Engineer: A phenylalanine at the end of a helix marks this site on a bacterial PEP-utilising enzyme mobile domain-containing protein. Our design is a 64-residue minibinder.

Target: MMTRELSKSPSERLRVPGCVVRFTTESGMMKIGHGEITSGKGCTGVLRVVQSIQDVLELMQGDLSETIVLTTSASATTLTPIFPKIKGIICTAGGPTSHLAIVAREFGLPCVMGSEIHYDGQLDGQRVSFNDEGEIFLASHE

Starting binder: SDADIFEGIFNYFIRLLQSGSSPDEAYREVKKLFDKKKSKFKSPRRYEILLEGFEELVEAIKNQ

The two are predicted to dock like this:
């Protein structure tokens, strides 16, 4: 968002970190990161952190229809049981040729690889979205 | 849909465990159903991926 100089419209002139400007005005959402869209389109859901098959077993007990999975592994092997049921995937590693990206593409599952996330609070259970450009947002709730 | 097929198969596996089958017995019954439904998945590749994922779940349950 937000500042003051000659010829400036408010706040667009200040060089803020890219996340703040994009967050503040457009949808009530805060940009928290970015990555590379490797399959599907942007989507919105509730973020769940998944790192093991044990996490997958736990998740399968619940309703996953709104779930976006956050993982740090670029391998799909432990996640495939939930691929048919979730809304999307955010991965902090890998890229378009990673096993996770290839398998997600096979299922038409929205997937962002190589994500850099700049948020120091708890993300698990939060509403998040990513767009077709690979920008990742936390839904701000007030 | 592939989600409906897989979920049905997984739920059947869980019901077999709840009724007293061992994980190995339940897997053998469910594998028959998986194979019977092979052509109903959207592609052979999806079938293979989901079967591998199911096998990982079974191994995880056995190790609990």
């Amino acid at each position: 968002m937000m500042t003051r100089e000659l010829s400036k419209s408010p706040s667009e002139r200040l060089r803020v970190p890219g996340c703040v400007v994009r967050f503040t005005t457009e949808s009530g959402m805060m940009k928290i990161g970015h990555g590379e869209i490797t399959s599907g389109k942007g989507c919105t859901g509730v973020l769940r952190v998944v790192q093991s098959i044990q996490d997958v077993l736990e998740l399968m007990q619940g309703d996953l229809s709104e779930t976006i999975v956050l993982t740090t592994s670029a391998s799909a092997t432990t996640l495939t049981p939930i691929f048919p049921k979730i809304k999307g995937i955010i991965c902090t590693a890998g890229g378009p040729t990673s096993h996770l990206a290839i398998v997600a593409r096979e299922f038409g599952l929205p997937c962002v690889m190589g994500s850099e996330i700049h948020y120091d609070g708890q993300l698990d259970g939060q509403r998040v979205s990513f767009n077709d450009e690979g920008e990742i947002f936390l839904a701000s709730h007030e | 849909s592939d989600a409906d097929i897989f979920e049905g198969i997984f739920n059947y596996f869980i019901r077999l465990l709840q009724s007293g089958s061992s994980p190995d017995e339940a897997y053998r019954e469910v594998k028959k159903l998986f194979d019977k439904k092979k052509s109903k998945f959207k592609s052979p590749r999806r079938y293979e991926i989901l079967l591998e994922g199911f096998e990982e779940l079974v191994e995880a349950i056995k190790n609990q």

Analyst: The structures and binding effects we discuss are all computed, not observed. That phenylalanine is target F107, and the binder meets the site with its first and third helices.

Engineer: The first trial is A3→Q + R45→V + L50→M. Originally, A3 touches target P84, R45 touches E106, and L50 touches P84 and F107. What happens?

Analyst: This is expected to be a much weaker binder than the start. Those contacts survive, but binder R46 loses its hydrogen bond to the target's E106 backbone, and binder I61 and Q64 lose contacts too. No single substitution can be blamed.

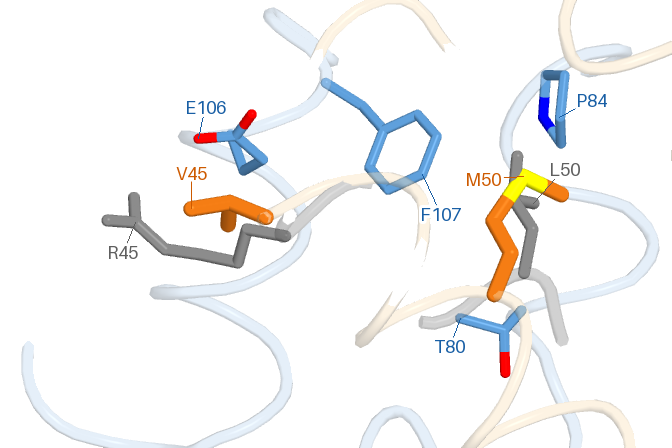
L50→M and R45→V near target P84, E106 and F107, with old side chains gray, new ones orange and target residues blue. Here and below, any dashes link polar atoms that lie close in one sampled model; the description keeps to bonds found in a majority of the models.

Engineer: What about L57→T? This third-helix leucine rests against the target's I53, L57, M60 and P81.

Analyst: A much weaker binder is expected. Threonine keeps only target I53, so the loss probably reflects poorer coverage of a nonpolar patch, at least in this design.

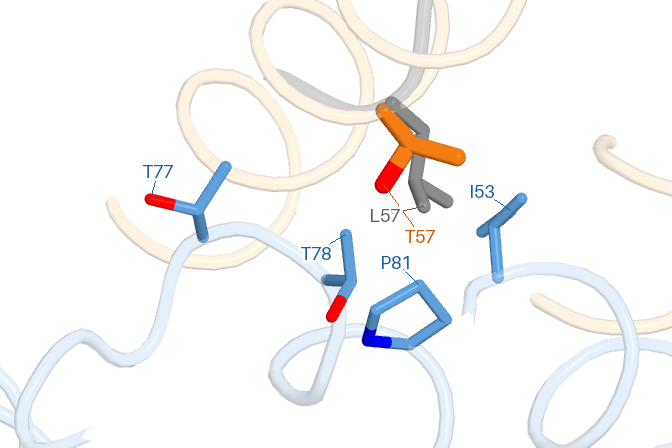
L57→T near target I53, T77, T78 and P81, with the old binder superimposed on the new pose.

Engineer: On the same helix, I49 nestles among target T80, V103, E106 and F107. How does I49→K fare?

Analyst: Predicted binding falls sharply. Lysine touches only target V103, and its charged, flexible chain is probably a poor fit for this largely nonpolar spot.

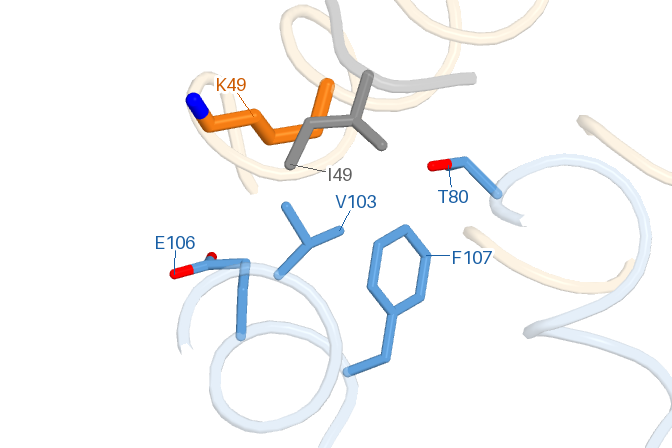
I49→K beside target T80, V103, E106 and F107.

Engineer: And R46→Y? The arginine lies against target E106 and F107 and hydrogen-bonds to their backbone.

Analyst: That is also expected to be a far weaker binder. Tyrosine touches target F107 but makes neither bond, and binder I49 loses some packing. Arginine likely suits the exposed carbonyls where the target helix ends.

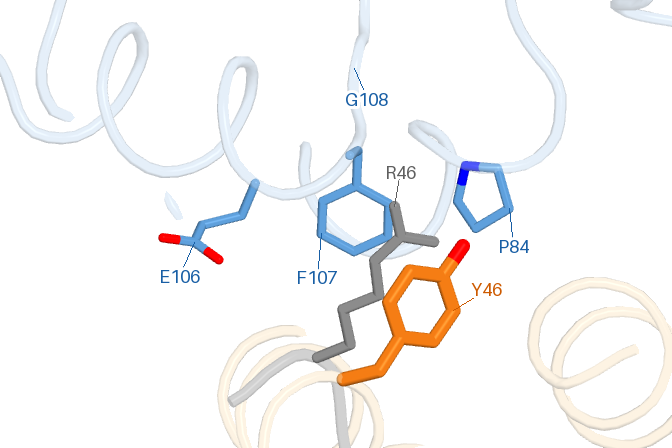
R46→Y beside target P84, E106, F107 and G108.

Engineer: Next is S43→W + L50→K + E56→M. Loop residue S43 hydrogen-bonds to target E106, L50 touches P84 and F107, and E56 touches T77.

Analyst: The prediction is a much weaker binder, with no reliable placement on the target. Burying a charge at binder position 50 is a plausible cause, but the trial doesn't isolate it.

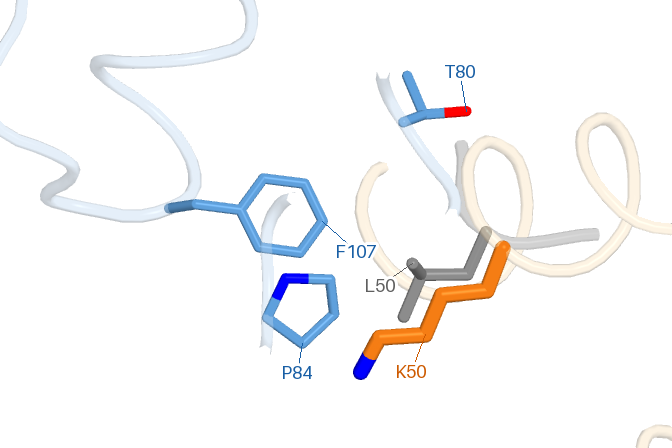
L50→K near target T80, P84 and F107, with the variant superimposed on the earlier design's pose.

Engineer: In the first helix, E7 only grazes target K85. What does E7→S do?

Analyst: It is expected to give a stronger binder, and replaces the start as the current lead. Serine hydrogen-bonds to target K85, suggesting that a shorter side chain meets that lysine more easily.

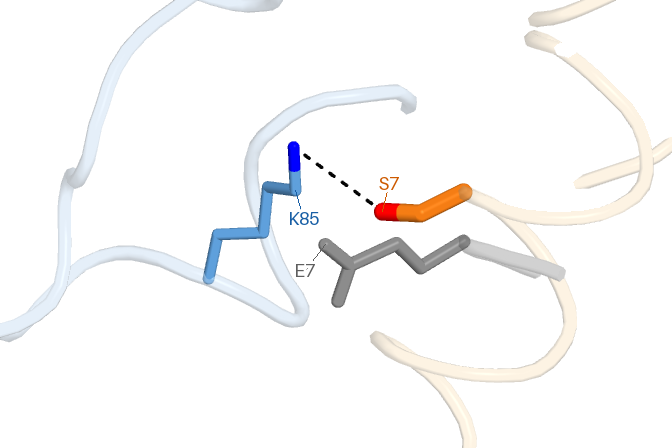
E7→S beside target K85.

Engineer: Then S7→D replaces that hydrogen-bonding serine. The result?

Analyst: Again a stronger binder is expected, and D7 carries forward. Aspartate forms a salt bridge with target K85, apparently combining short reach with complementary charge.

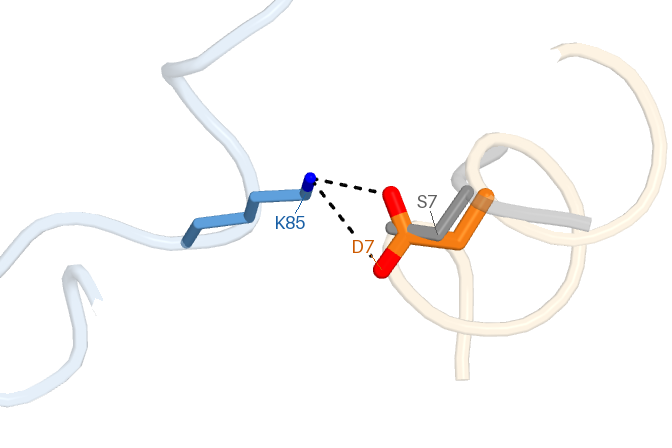
S7→D beside target K85.

Engineer: How about R45→Q + R46→K + Q64→M? R45 touches target E106, R46 bonds to the E106 and F107 backbone, and the binder's terminal Q64 brushes target L57.

Analyst: It is expected to be a much weaker binder than the current lead. The binder shifts, and although M64 reaches target I53 and L57, Q45 scarcely meets target E106 and K46 lacks the backbone bonds. Losing those bonds may matter most, given the tyrosine result.

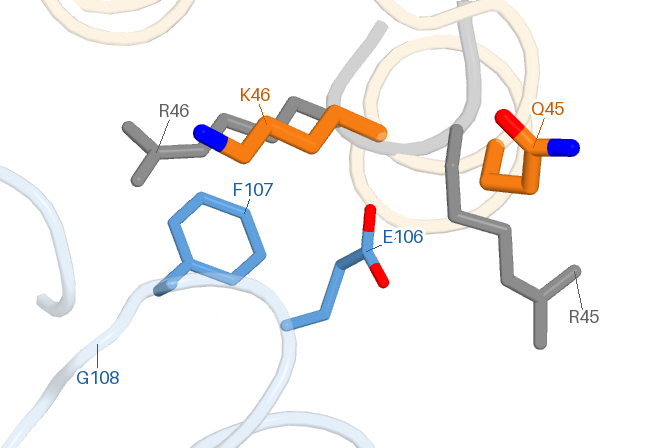
R46→K and R45→Q beside target E106, F107 and G108.

Engineer: First-helix F6 leans on target M60 and P81. What follows from F6→M?

Analyst: A stronger binder is predicted, so M6 joins the current lead. Methionine keeps only target P81, but binder A3 and D7 now pack against target K85, and binder L50 against P81. Although a couple of other contacts go, the flexible chain may let its neighbours settle closer.

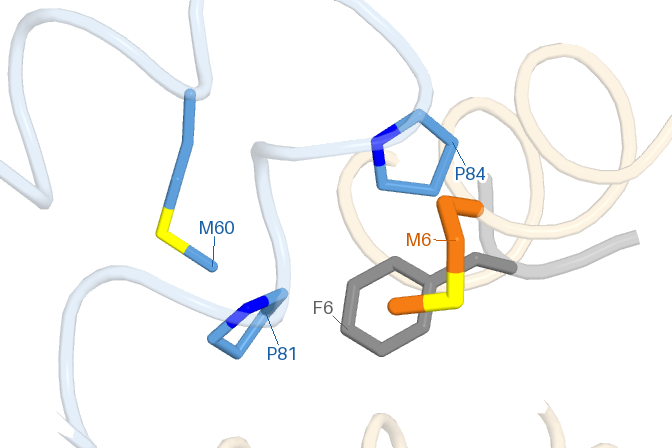
F6→M beside target M60, P81 and P84.

Engineer: And Q64→M alone, with the glutamine now resting on target I53?

Analyst: Expected binding is about the same, so Q64 stays. Methionine touches target I53, Q54 and L57, but contacts from a mobile chain end may be worth little.

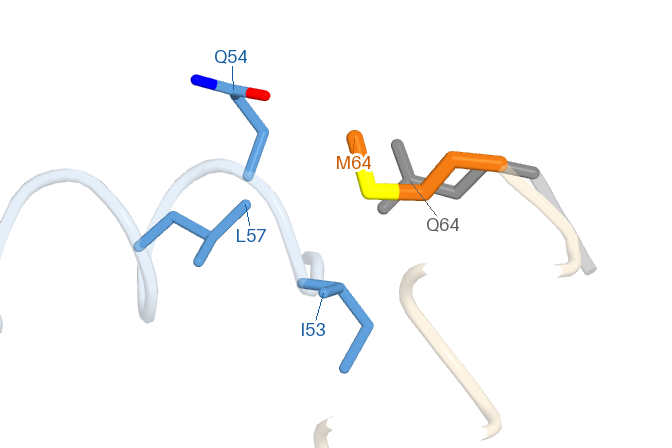
Q64→M beside target I53, Q54 and L57.

Engineer: Now F10→Q + N11→K + S22→T. F10 contacts target M60, P81, I82 and K85, while its helix neighbour N11 and loop residue S22 have no lasting target partner.

Analyst: This is expected to be a stronger binder, and all three carry forward. Q10 still touches target M60 and hydrogen-bonds to K85 and the P81 backbone. Binder K11 reaches target Q61, binder I14 meets target L57, and T22 remains unengaged. The new bonds plausibly help, though the credit can't be divided.

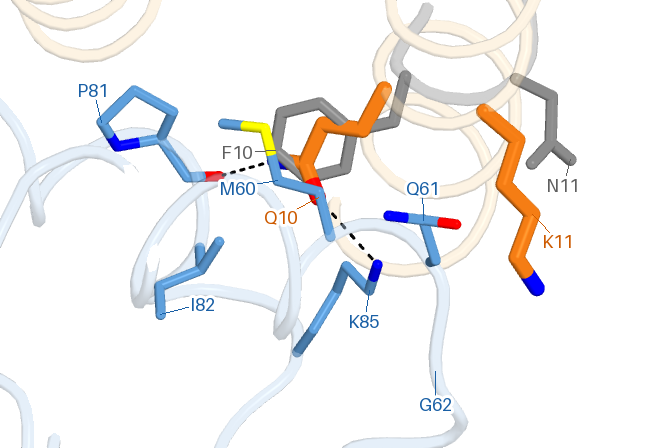
F10→Q and N11→K near target M60, Q61, P81 and K85.

Engineer: Further along that helix, F13 skims target L57. What about F13→R?

Analyst: It is expected to be a weaker binder. Arginine finds no steady partner, and despite gains at binder I49 and L57, Q10 loses both hydrogen bonds. The phenylalanine may help position the first helix.

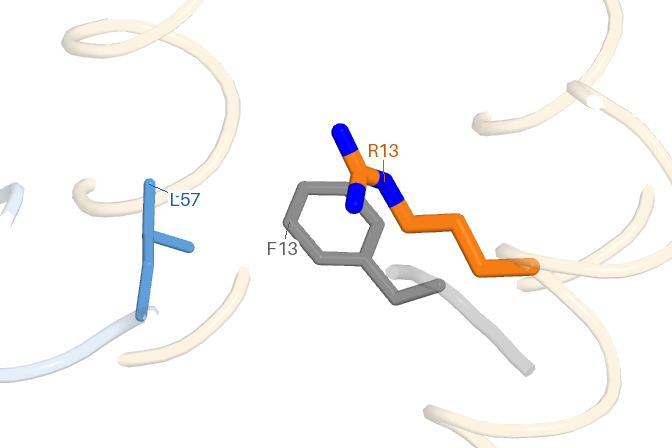
F13→R near target L57.

Engineer: Binder L57 now touches target I53 and M60. How does L57→I compare?

Analyst: It is predicted to bind about as well, leaving the current lead unchanged. Isoleucine adds target V56, T78 and P81, so the contacts don't explain the tie.

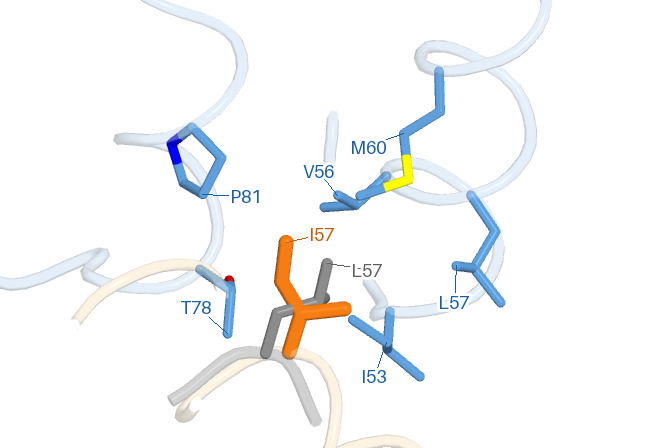
L57→I among target I53, V56, M60, T78 and P81.

Engineer: What of R45→Q alone? The arginine now makes a salt bridge with target E106.

Analyst: Little change in binding is expected, and R45 stays. Glutamine hardly reaches target E106, so the bridge seems dispensable, perhaps because water competes for it. That strengthens the suspicion against R46→K earlier.

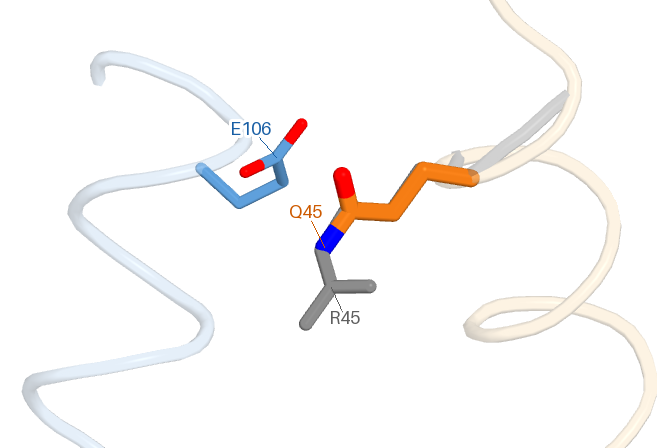
R45→Q beside target E106.

Engineer: And Q64→M on this lead, where the glutamine only brushes target I53?

Analyst: Neither a stronger nor a weaker binder is expected, so it isn't kept. Methionine settles against target I53, again suggesting that packing at this terminus adds little.

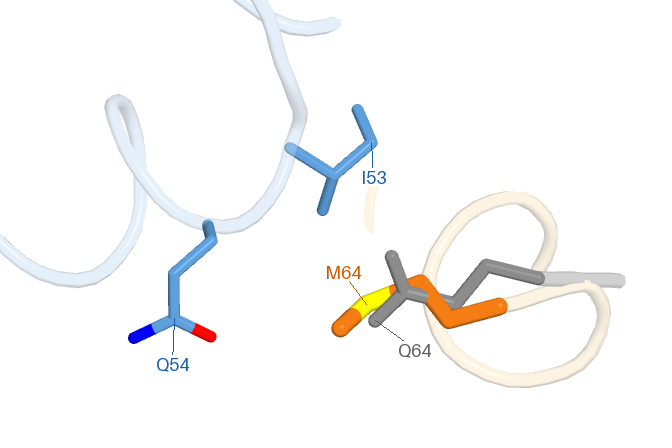
Q64→M beside target I53 and Q54.

Engineer: Consider A3→V + R46→V + G53→L. A3 touches target P84 and K85, R46 holds the E106 and F107 backbone, and third-helix G53 lightly contacts target T77, T78, T80 and P81.

Analyst: A far weaker binder is expected, and no dependable bound arrangement emerges. Valine's side chain cannot make arginine's bonds, and leucine may not fit where glycine sits so close. Neither cause is isolated.

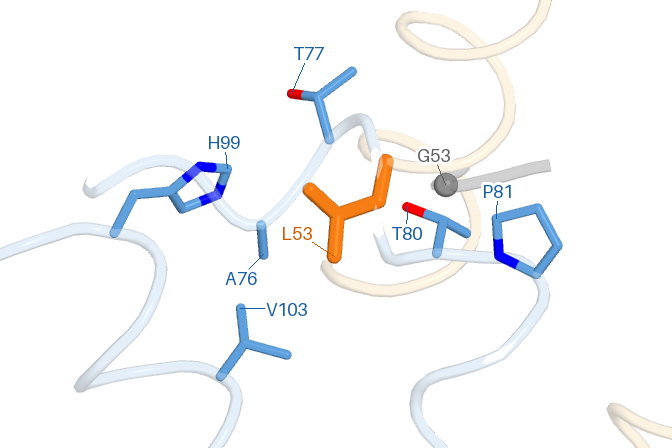
G53→L near target A76, T77, T80, P81, H99 and V103.

Engineer: What does L57→N do, replacing the leucine against target I53 and M60?

Analyst: It is expected to be a comparable binder, so leucine stays. Asparagine keeps target I53 and hydrogen-bonds to the T78 backbone, while binder I14 picks up target M60. These may offset the lost packing. Threonine showed no such compensation, though in an earlier design.

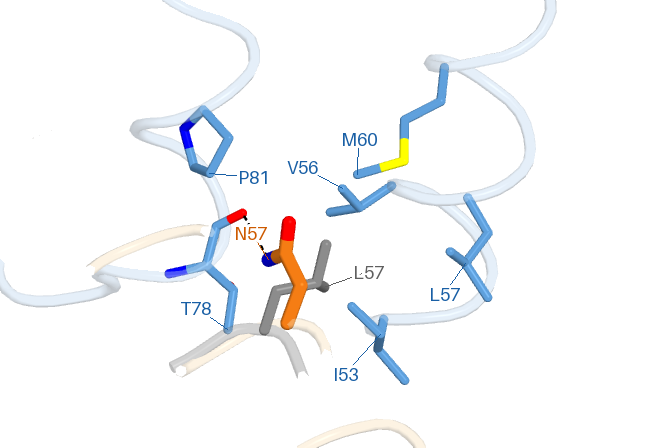
L57→N among target I53, V56, M60, T78 and P81.

Engineer: Which design comes out best?

Analyst: The one carrying F6→M + E7→D + F10→Q + N11→K + S22→T. It is expected to be a much stronger binder than the start, and its interface is modelled with confidence.

Final binder: SDADIMDGIQKYFIRLLQSGSTPDEAYREVKKLFDKKKSKFKSPRRYEILLEGFEELVEAIKNQ

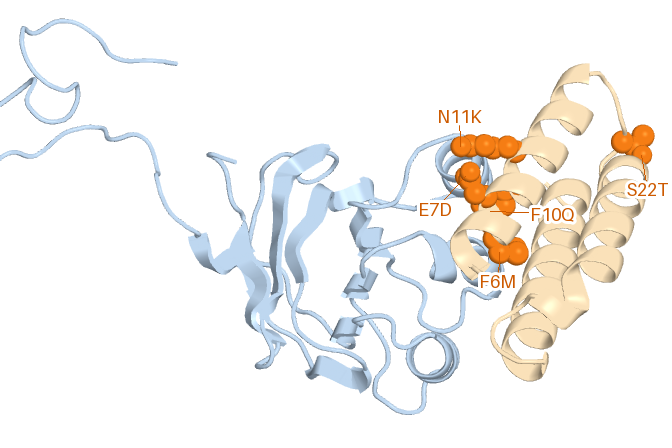
The final complex, with the target pale blue, the binder pale orange and side chains that differ from the start as orange spheres.

Engineer: So what does this target want from a binder?

Analyst: On the binder's third helix, the predictions favor arginine at 46 for the backbone of target E106 and F107, with nonpolar I49 and probably L50 around that phenylalanine. Binder position 57 accepts leucine, isoleucine or a hydrogen-bonding asparagine. On the first helix, they favor methionine at 6 against target P81, aspartate at 7 for target K85, and phenylalanine retained at 13. Binder Q10 and K11 are favored as part of a set with T22, while 45 and 64 tolerate the single substitutions tried.

They argue against tyrosine at binder position 46, lysine at 49, arginine at 13 and threonine at 57. Charge at 50 and bulk at 53 also look risky, though that evidence comes only from combined substitutions.